Engineer: The target is a DNA-binding helix-turn-helix protein from Clostridium: MEILTLGEKIKRRRKELDMTLKDLAADRITPGQISLVESGRSNPSMDLLEYLAGALKTSTEYLMESEETQAEKICMYYEQMAEAYILTEDYITAEKYIENAMFYAEKYNLEYRKAKNLHLRATIHKRKR

The starting binder is a nanobody: QVKLQQSGGGLVQPGGSLRLSCAASESISSSDLVGWYRQAPGNQRELVATILPGGSTAYADSVKGRFTISRDNAKNTVYLQMNNLEPGDTAVYYCNLLRPYSPPEAEPYWGQGTQVTVSS

Backbone model:
């Protein structure tokens, strides 16, 4: 699972659709301006963002989602997986998912996610007794 | 986007049984995590039964031996068979489907909830 900037989301989706910068720019904007947006050096207007979402067959909601929100969703996925494996008493697998969640929680300074995962670790130690 | 439609539930006497159903609008993959959560008033939502990726099942200690989770892949449906119900099982029950984060699908899917009330 990957966390992407706005520009990286645009570039990846453009390449998935096998589009050049010129193809995405069309007659709406210049290829140079698209390149600046993709590199994070230019911040697109809402009107341009709506055009790009349409041309890239995606939503403005996806393009605008912050890195922190993306990281939080990844943490929550790993936390649910860990909870399920705790019930199976597969603590090796549960701890692996907790480590994955903690990596993103620490990298993005997600204090609530850190606390949740420390609680999951404590639950494992308690159950091992 | 997956929609989860729950059915079943209701009022039952202690010692009774209920079967909850959760129909998904799409096929449930073997890589999906499916489960049943419950939430009683004043409590946090808790996982009570799950089918892991690969098909193994697990249960919370409070329901082991009484509850059975199953699924019918042809019907895209997950079930919770609840036997020998106790007043402590009174809660709103939610089915859940979890897929790996894959934008734009970024969140677990939840059923609408169904009330189970165990009362003498």

Where do they meet?

Analyst: Every structure and binding outcome here is computed, with nothing measured. Numbering is sequential along each chain, without an antibody scheme. The site is mostly helical. Binder L33 in CDR1, L52 and P53 in CDR2, and L98 in CDR3 cover a largely nonpolar patch of target Y77, M81, A84, Y85 and T88, while binder Y37 and N96 hydrogen-bond to target Q80. Further along, CDR3 reaches target Y62, E65 and K73.

Engineer: True or false: L33R, L52Q and Y101K together would boost the binder's affinity.

Analyst: False; predicted affinity falls sharply. Binder R33 keeps only target A84, Q52 keeps only target T88, and K101 loses the tyrosine's contacts with target M1, E65, Q70, K73 and I74. The pose shifts. Polar side chains probably cover this surface poorly, though no single change can be blamed.

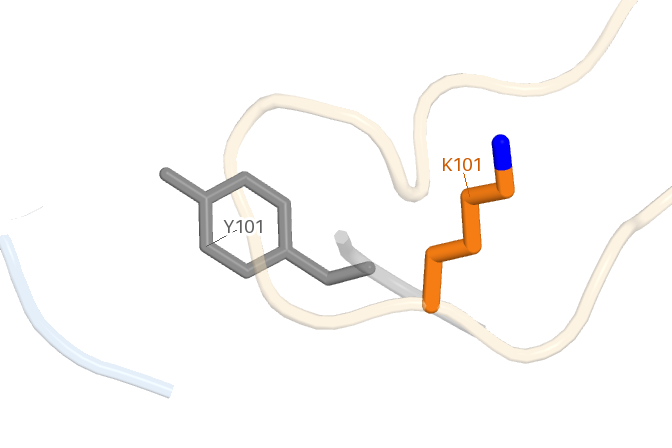
Y101K with the old binder laid onto the new pose, old side chain gray and new orange; target residues, blue in other close-ups, are too distant to appear. Here and below, any dashes link polar atoms that lie close in one sampled model; only those that persist from model to model count as bonds in the text.

Engineer: Does A106R, in CDR3, disrupt association with the target?

Analyst: No, predicted association is unaffected. Alanine rests against target K73, and arginine also reaches I74, but forms no salt bridge. The starting design stays.

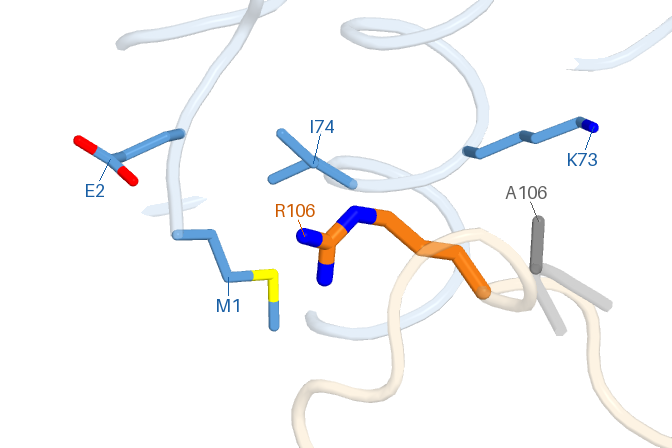
A106R with target M1, E2, K73 and I74.

Engineer: Is a candidate with L52Y, N96S and P108V better, worse or the same as the best design so far?

Analyst: Far worse, by prediction. Beforehand, binder L52 touches target A84, Y85 and T88, while binder N96 hydrogen-bonds to target Q80 and binder P108 grazes it. This candidate cannot be placed reliably, so contacts cannot explain the drop.

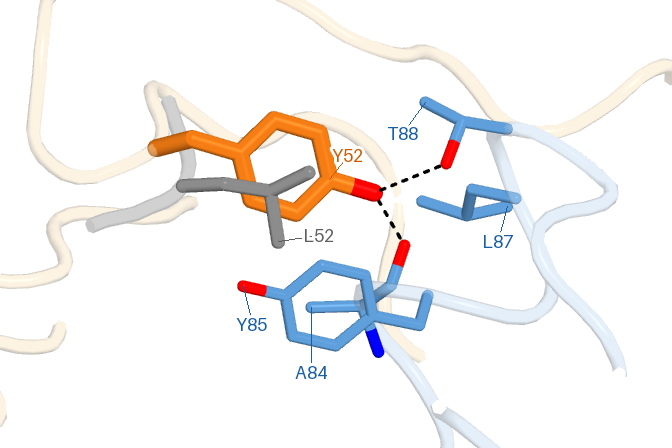
L52Y with target A84, Y85, L87 and T88.

Engineer: True or false: L52Y alone strengthens binding.

Analyst: False; modelled binding is essentially unchanged. Tyrosine keeps leucine's contacts and adds hydrogen bonds to target T88 and the A84 backbone. Binder T50 and A58 lose contact with target A84 and L87 respectively, perhaps cancelling the gain. So L52Y by itself does not account for the previous drop.

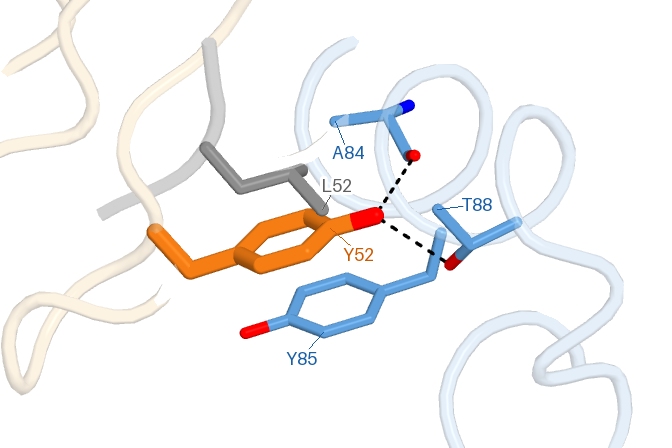
L52Y with target A84, Y85 and T88.

Engineer: After P104L, in CDR3, does the nanobody bind more or less avidly?

Analyst: More avidly, the prediction suggests. Proline touches only target Y62, whereas leucine also reaches K9, R13 and L63. That wider reach seems to outweigh contacts lost by binder P100, P103 and A106. P104L is carried forward.

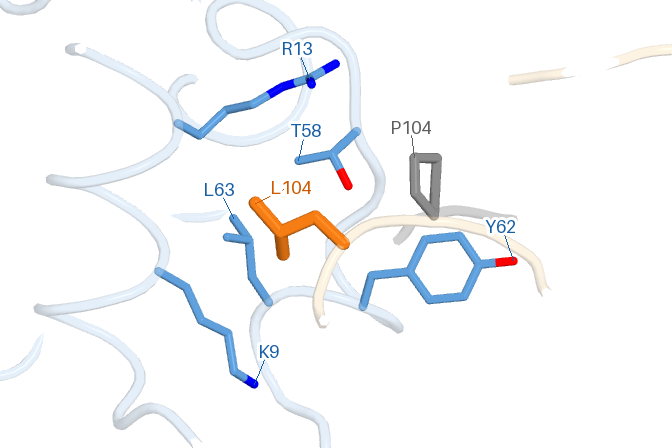
P104L with target K9, R13, T58, Y62 and L63.

Engineer: Could L33N, P100I and L104R together weaken the interaction?

Analyst: Yes, they are expected to weaken it greatly. The pose shifts, binder N33 only skims target M81 and A84, and binder Y37 loses its bond to target Q80. Binder I100 settles against target Y77. Binder R104 trades leucine's contacts for target M1 and a salt bridge with E2, but lies near the like-charged R12. These effects cannot be separated.

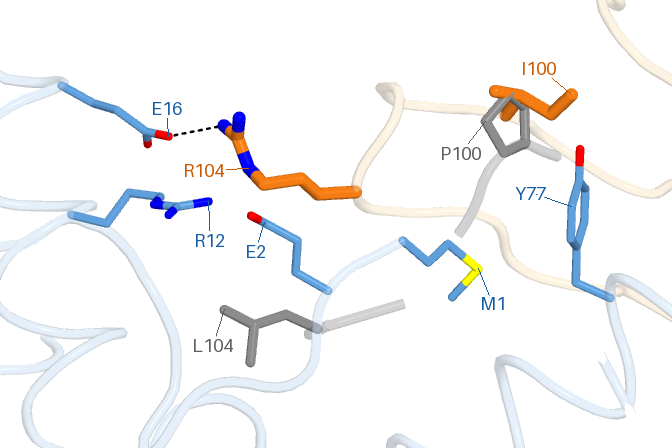
L104R and P100I with target M1, E2, R12, E16 and Y77, the old binder laid onto the new pose.

Engineer: True or false: L33N by itself would boost affinity.

Analyst: False; computed affinity stays level. Asparagine keeps target M81 but lets go of A84, while binder P100 regains target Y77, which may compensate. Leucine stays.

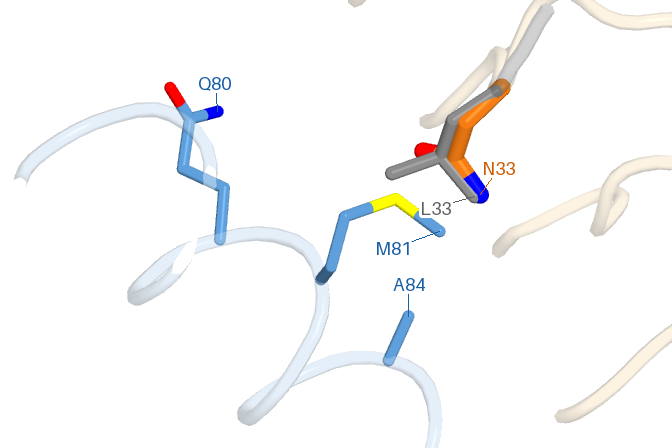
L33N with target Q80, M81 and A84.

Engineer: Does R99L, in CDR3, disrupt association?

Analyst: No, association looks unaffected in the model. Either side chain merely brushes target Y77, which probably explains the indifference. Binder P100 and L104 pick up target Y77 and T58 respectively, without evident benefit, and the change is dropped.

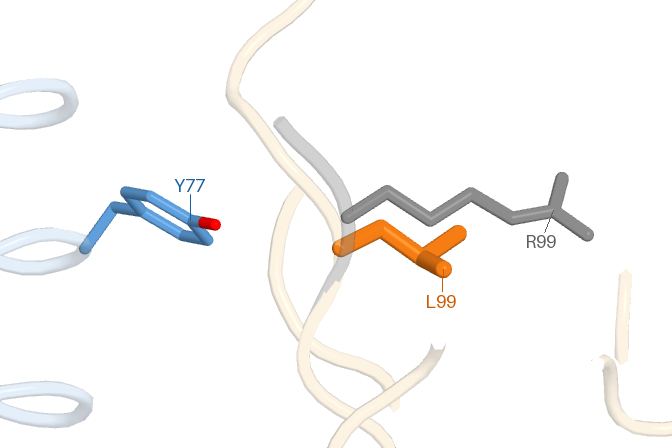
R99L with target Y77.

Engineer: Is L52V better, worse or the same for binding?

Analyst: Better, as predicted here. The smaller valine still touches target A84, Y85 and T88. Binder L33, P53 and Y101 gain target Q80, Y85 and Y77 respectively, although binder L104 loses target L63. A compact nonpolar side chain may let its neighbours settle closer. L52V joins P104L.

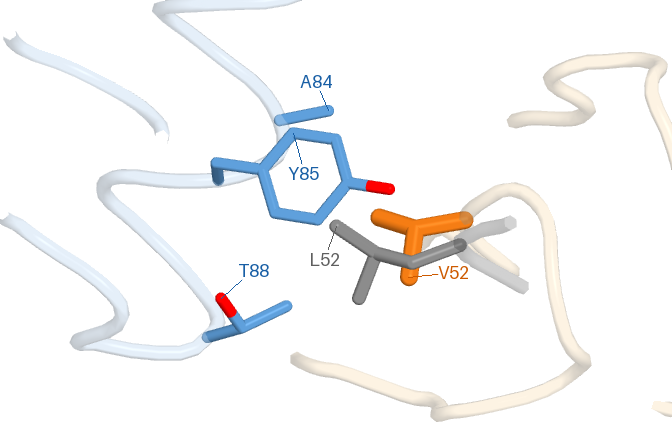
L52V with target A84, Y85 and T88.

Engineer: True or false: L98I strengthens binding.

Analyst: False; predicted binding gets weaker. Leucine spans target Y77, Q80 and M81, but isoleucine misses M81, and binder L33 loses target Q80. Binder L47 gains target E83 and A84, apparently too little to compensate. The two side chains are isomers, so the position of the branch probably matters.

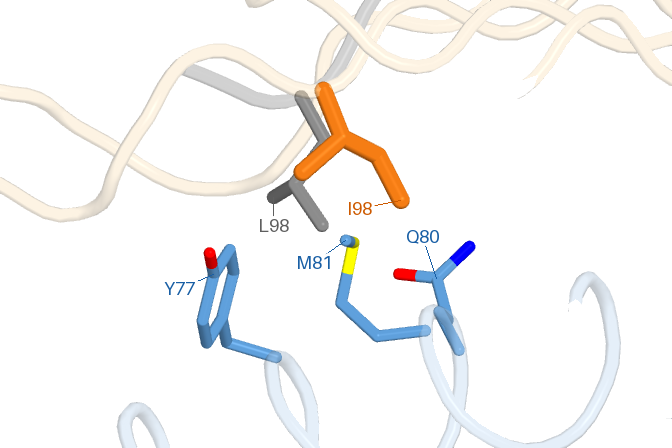
L98I with target Y77, Q80 and M81.

Engineer: After V34M, Y101F and A106R, is binding more or less avid?

Analyst: More avid, according to the model. Where alanine hardly meets the target, binder R106 lies against target Y62 and forms a salt bridge with E65. Binder F101 keeps the ring's contacts with target M1, K73, I74 and Y77, and CDR1 position 34 has no lasting contact either way. Binder L104 loses target R13 and Y62. The bridge is a plausible contributor, but A106R alone is neutral in the starting design, so the credit belongs to the group. All three are carried forward.

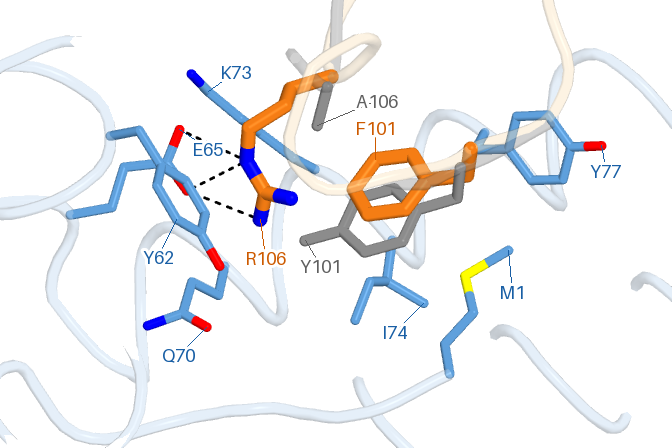
Y101F and A106R with target M1, Y62, E65, K73, I74 and Y77.

Engineer: Could P53S weaken the interaction?

Analyst: Yes, a large weakening is predicted. Proline sits against target M81 and Y85, while serine scarcely reaches Y85. Binder L33 also loses target Q80 and A84. Proline's ring probably supplies nonpolar surface and holds CDR2 in shape.

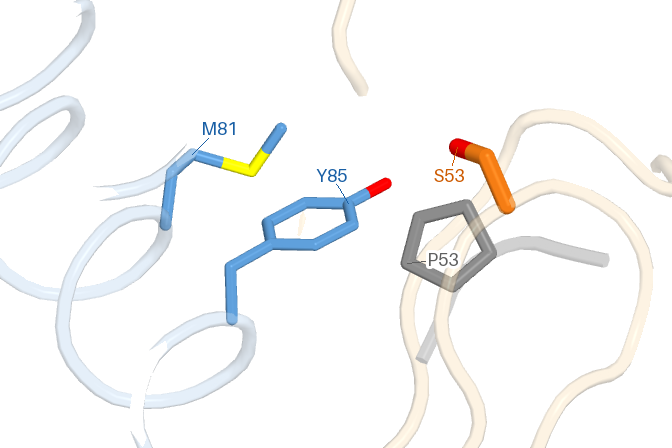
P53S with target M81 and Y85.

Engineer: True or false: L33S would boost affinity.

Analyst: False; computed affinity drops steeply. Leucine covers target Q80, M81 and A84, and serine retains only M81. Binder F101 and P103 also lose target Y77 and Y62 respectively. In this design, serine seems too small and polar to fill leucine's place.

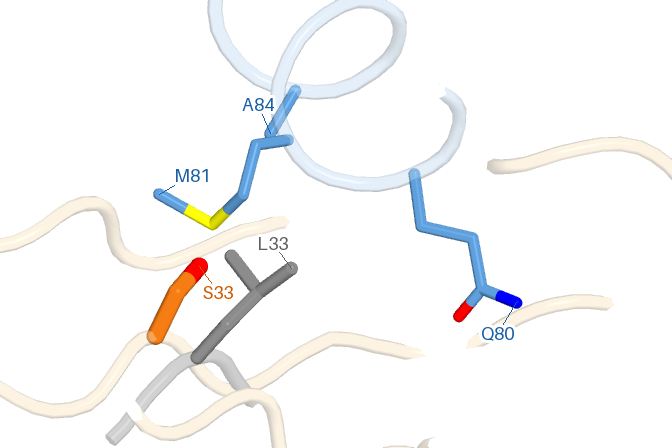
L33S with target Q80, M81 and A84.

Engineer: Does R106M disrupt association?

Analyst: Yes, modelled association is weaker. Methionine touches target K73 instead of Y62 and E65, and the salt bridge disappears. Binder F101 loses target K73. Since methionine is long but uncharged, this supports a role for arginine's charge in the best design so far.

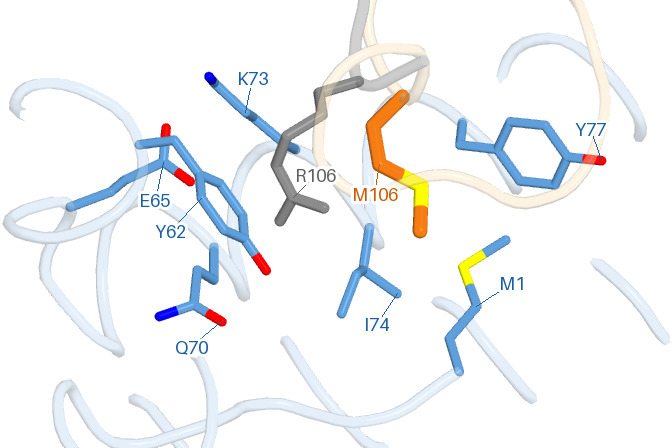
R106M with target Y62, E65 and K73 among the residues drawn.

Engineer: Is L33N better, worse or the same when made in the best design so far?

Analyst: Far worse, the prediction says. Asparagine keeps target M81 but gives up Q80 and A84, and binder R106 loses its packing against target E65. The same change is neutral in the earlier design, where leucine does not touch target Q80. Tolerance at this position evidently depends on the rest of the binder.

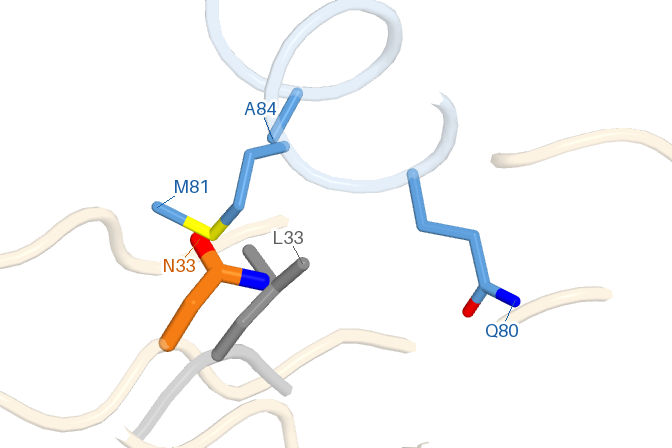
L33N with target Q80, M81 and A84.

Engineer: True or false: V52S strengthens binding.

Analyst: False; binding is expected to get much weaker. Serine holds none of valine's contacts with target A84, Y85 and T88, and binder P53 comes away from target M81 and Y85. With valine, leucine and tyrosine all accommodated, the position seems to need enough nonpolar surface.

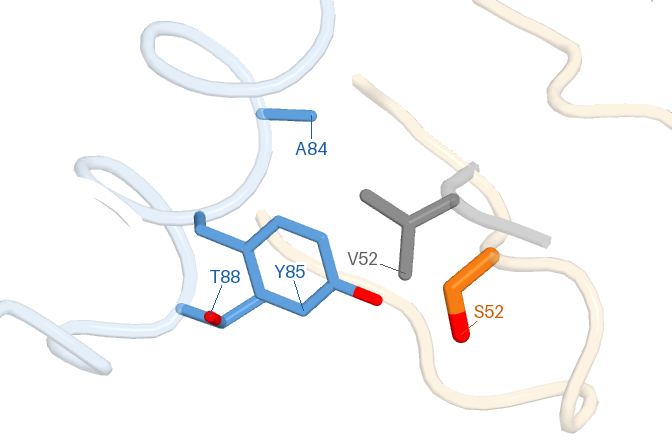
V52S with target A84, Y85 and T88.

Engineer: After P53Q, L104E and E107R, does the nanobody bind more or less avidly?

Analyst: Less avidly, by prediction, and in a shifted pose. Binder Q53 swaps proline's packing for hydrogen bonds to target Y85. Binder L104 only grazes target T58, and its replacement glutamate sits near the like-charged target E16. Binder E107 pairs with target K73, whereas arginine bridges to target E65 with that positive lysine still close. Repulsion may contribute, but no change is isolated.

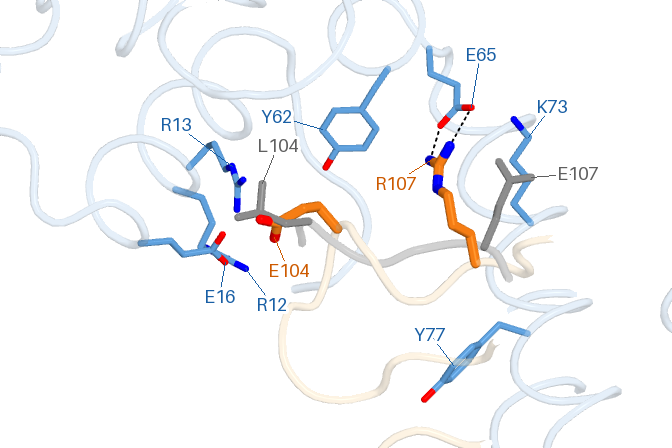
E107R and L104E with target E16, Y62, E65 and K73 among those drawn, the old binder laid onto the new pose.

Engineer: Could R99Q, P100L and R106K together weaken the interaction?

Analyst: Yes, they are predicted to weaken it. Binder positions 99 and 100 only skim target Y77, before and after. Binder K106 leaves target Y62 and E65 for K73 and I74, losing the salt bridge despite keeping the charge. That resembles R106M, though the accompanying changes leave the cause uncertain.

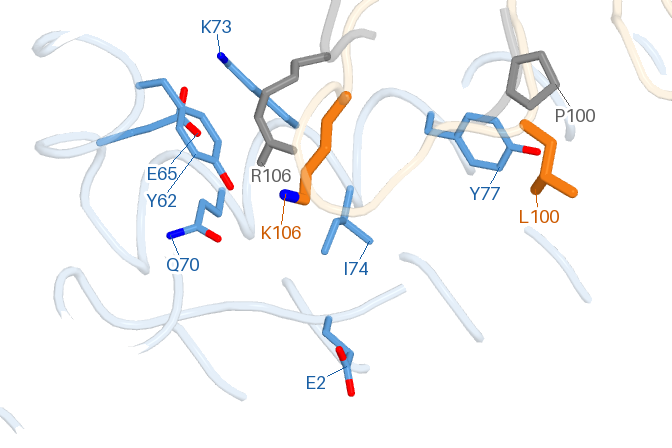
R106K and P100L with target Y62, E65, K73, I74 and Y77.

Engineer: Which design comes out best overall?

Analyst: The one carrying V34M, L52V, Y101F, P104L and A106R, which has a confidently modelled interface and is predicted to bind far better than the start: QVKLQQSGGGLVQPGGSLRLSCAASESISSSDLMGWYRQAPGNQRELVATIVPGGSTAYADSVKGRFTISRDNAKNTVYLQMNNLEPGDTAVYYCNLLRPFSPLEREPYWGQGTQVTVSS

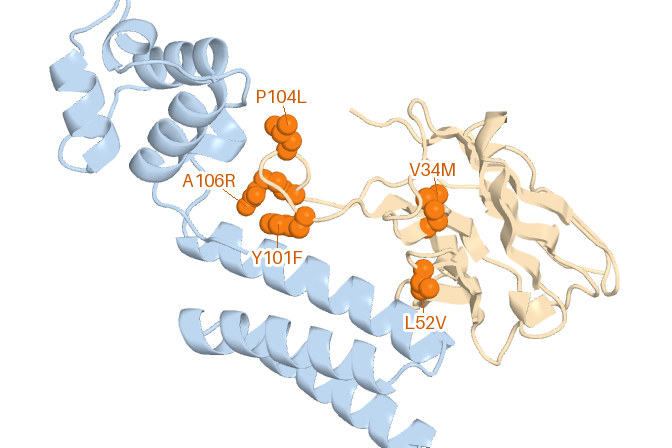
The final complex, target pale blue and binder pale orange, with side chains that differ from the start as orange spheres.

Engineer: What does this target want from a binder?

Analyst: The predictions favor closely fitted nonpolar side chains over target M81, A84, Y85 and T88: leucine at binder positions 33 and 98, valine at 52 and proline at 53. Binder Y37 and N96 supply hydrogen bonds to target Q80, though neither is changed alone.

In CDR3, the favored design lays an aromatic ring at 101 against target M1, K73, I74 and Y77, and pairs binder R106 with target E65 and binder E107 with target K73. Leucine at binder 104 helps when introduced, although it ends up with little contact.

The predictions argue against serine at binder 33, 52 or 53, isoleucine at 98 and methionine at 106, and more tentatively against placing like charges together. They also caution against asparagine at binder 33, which is tolerated in one design yet costly in another.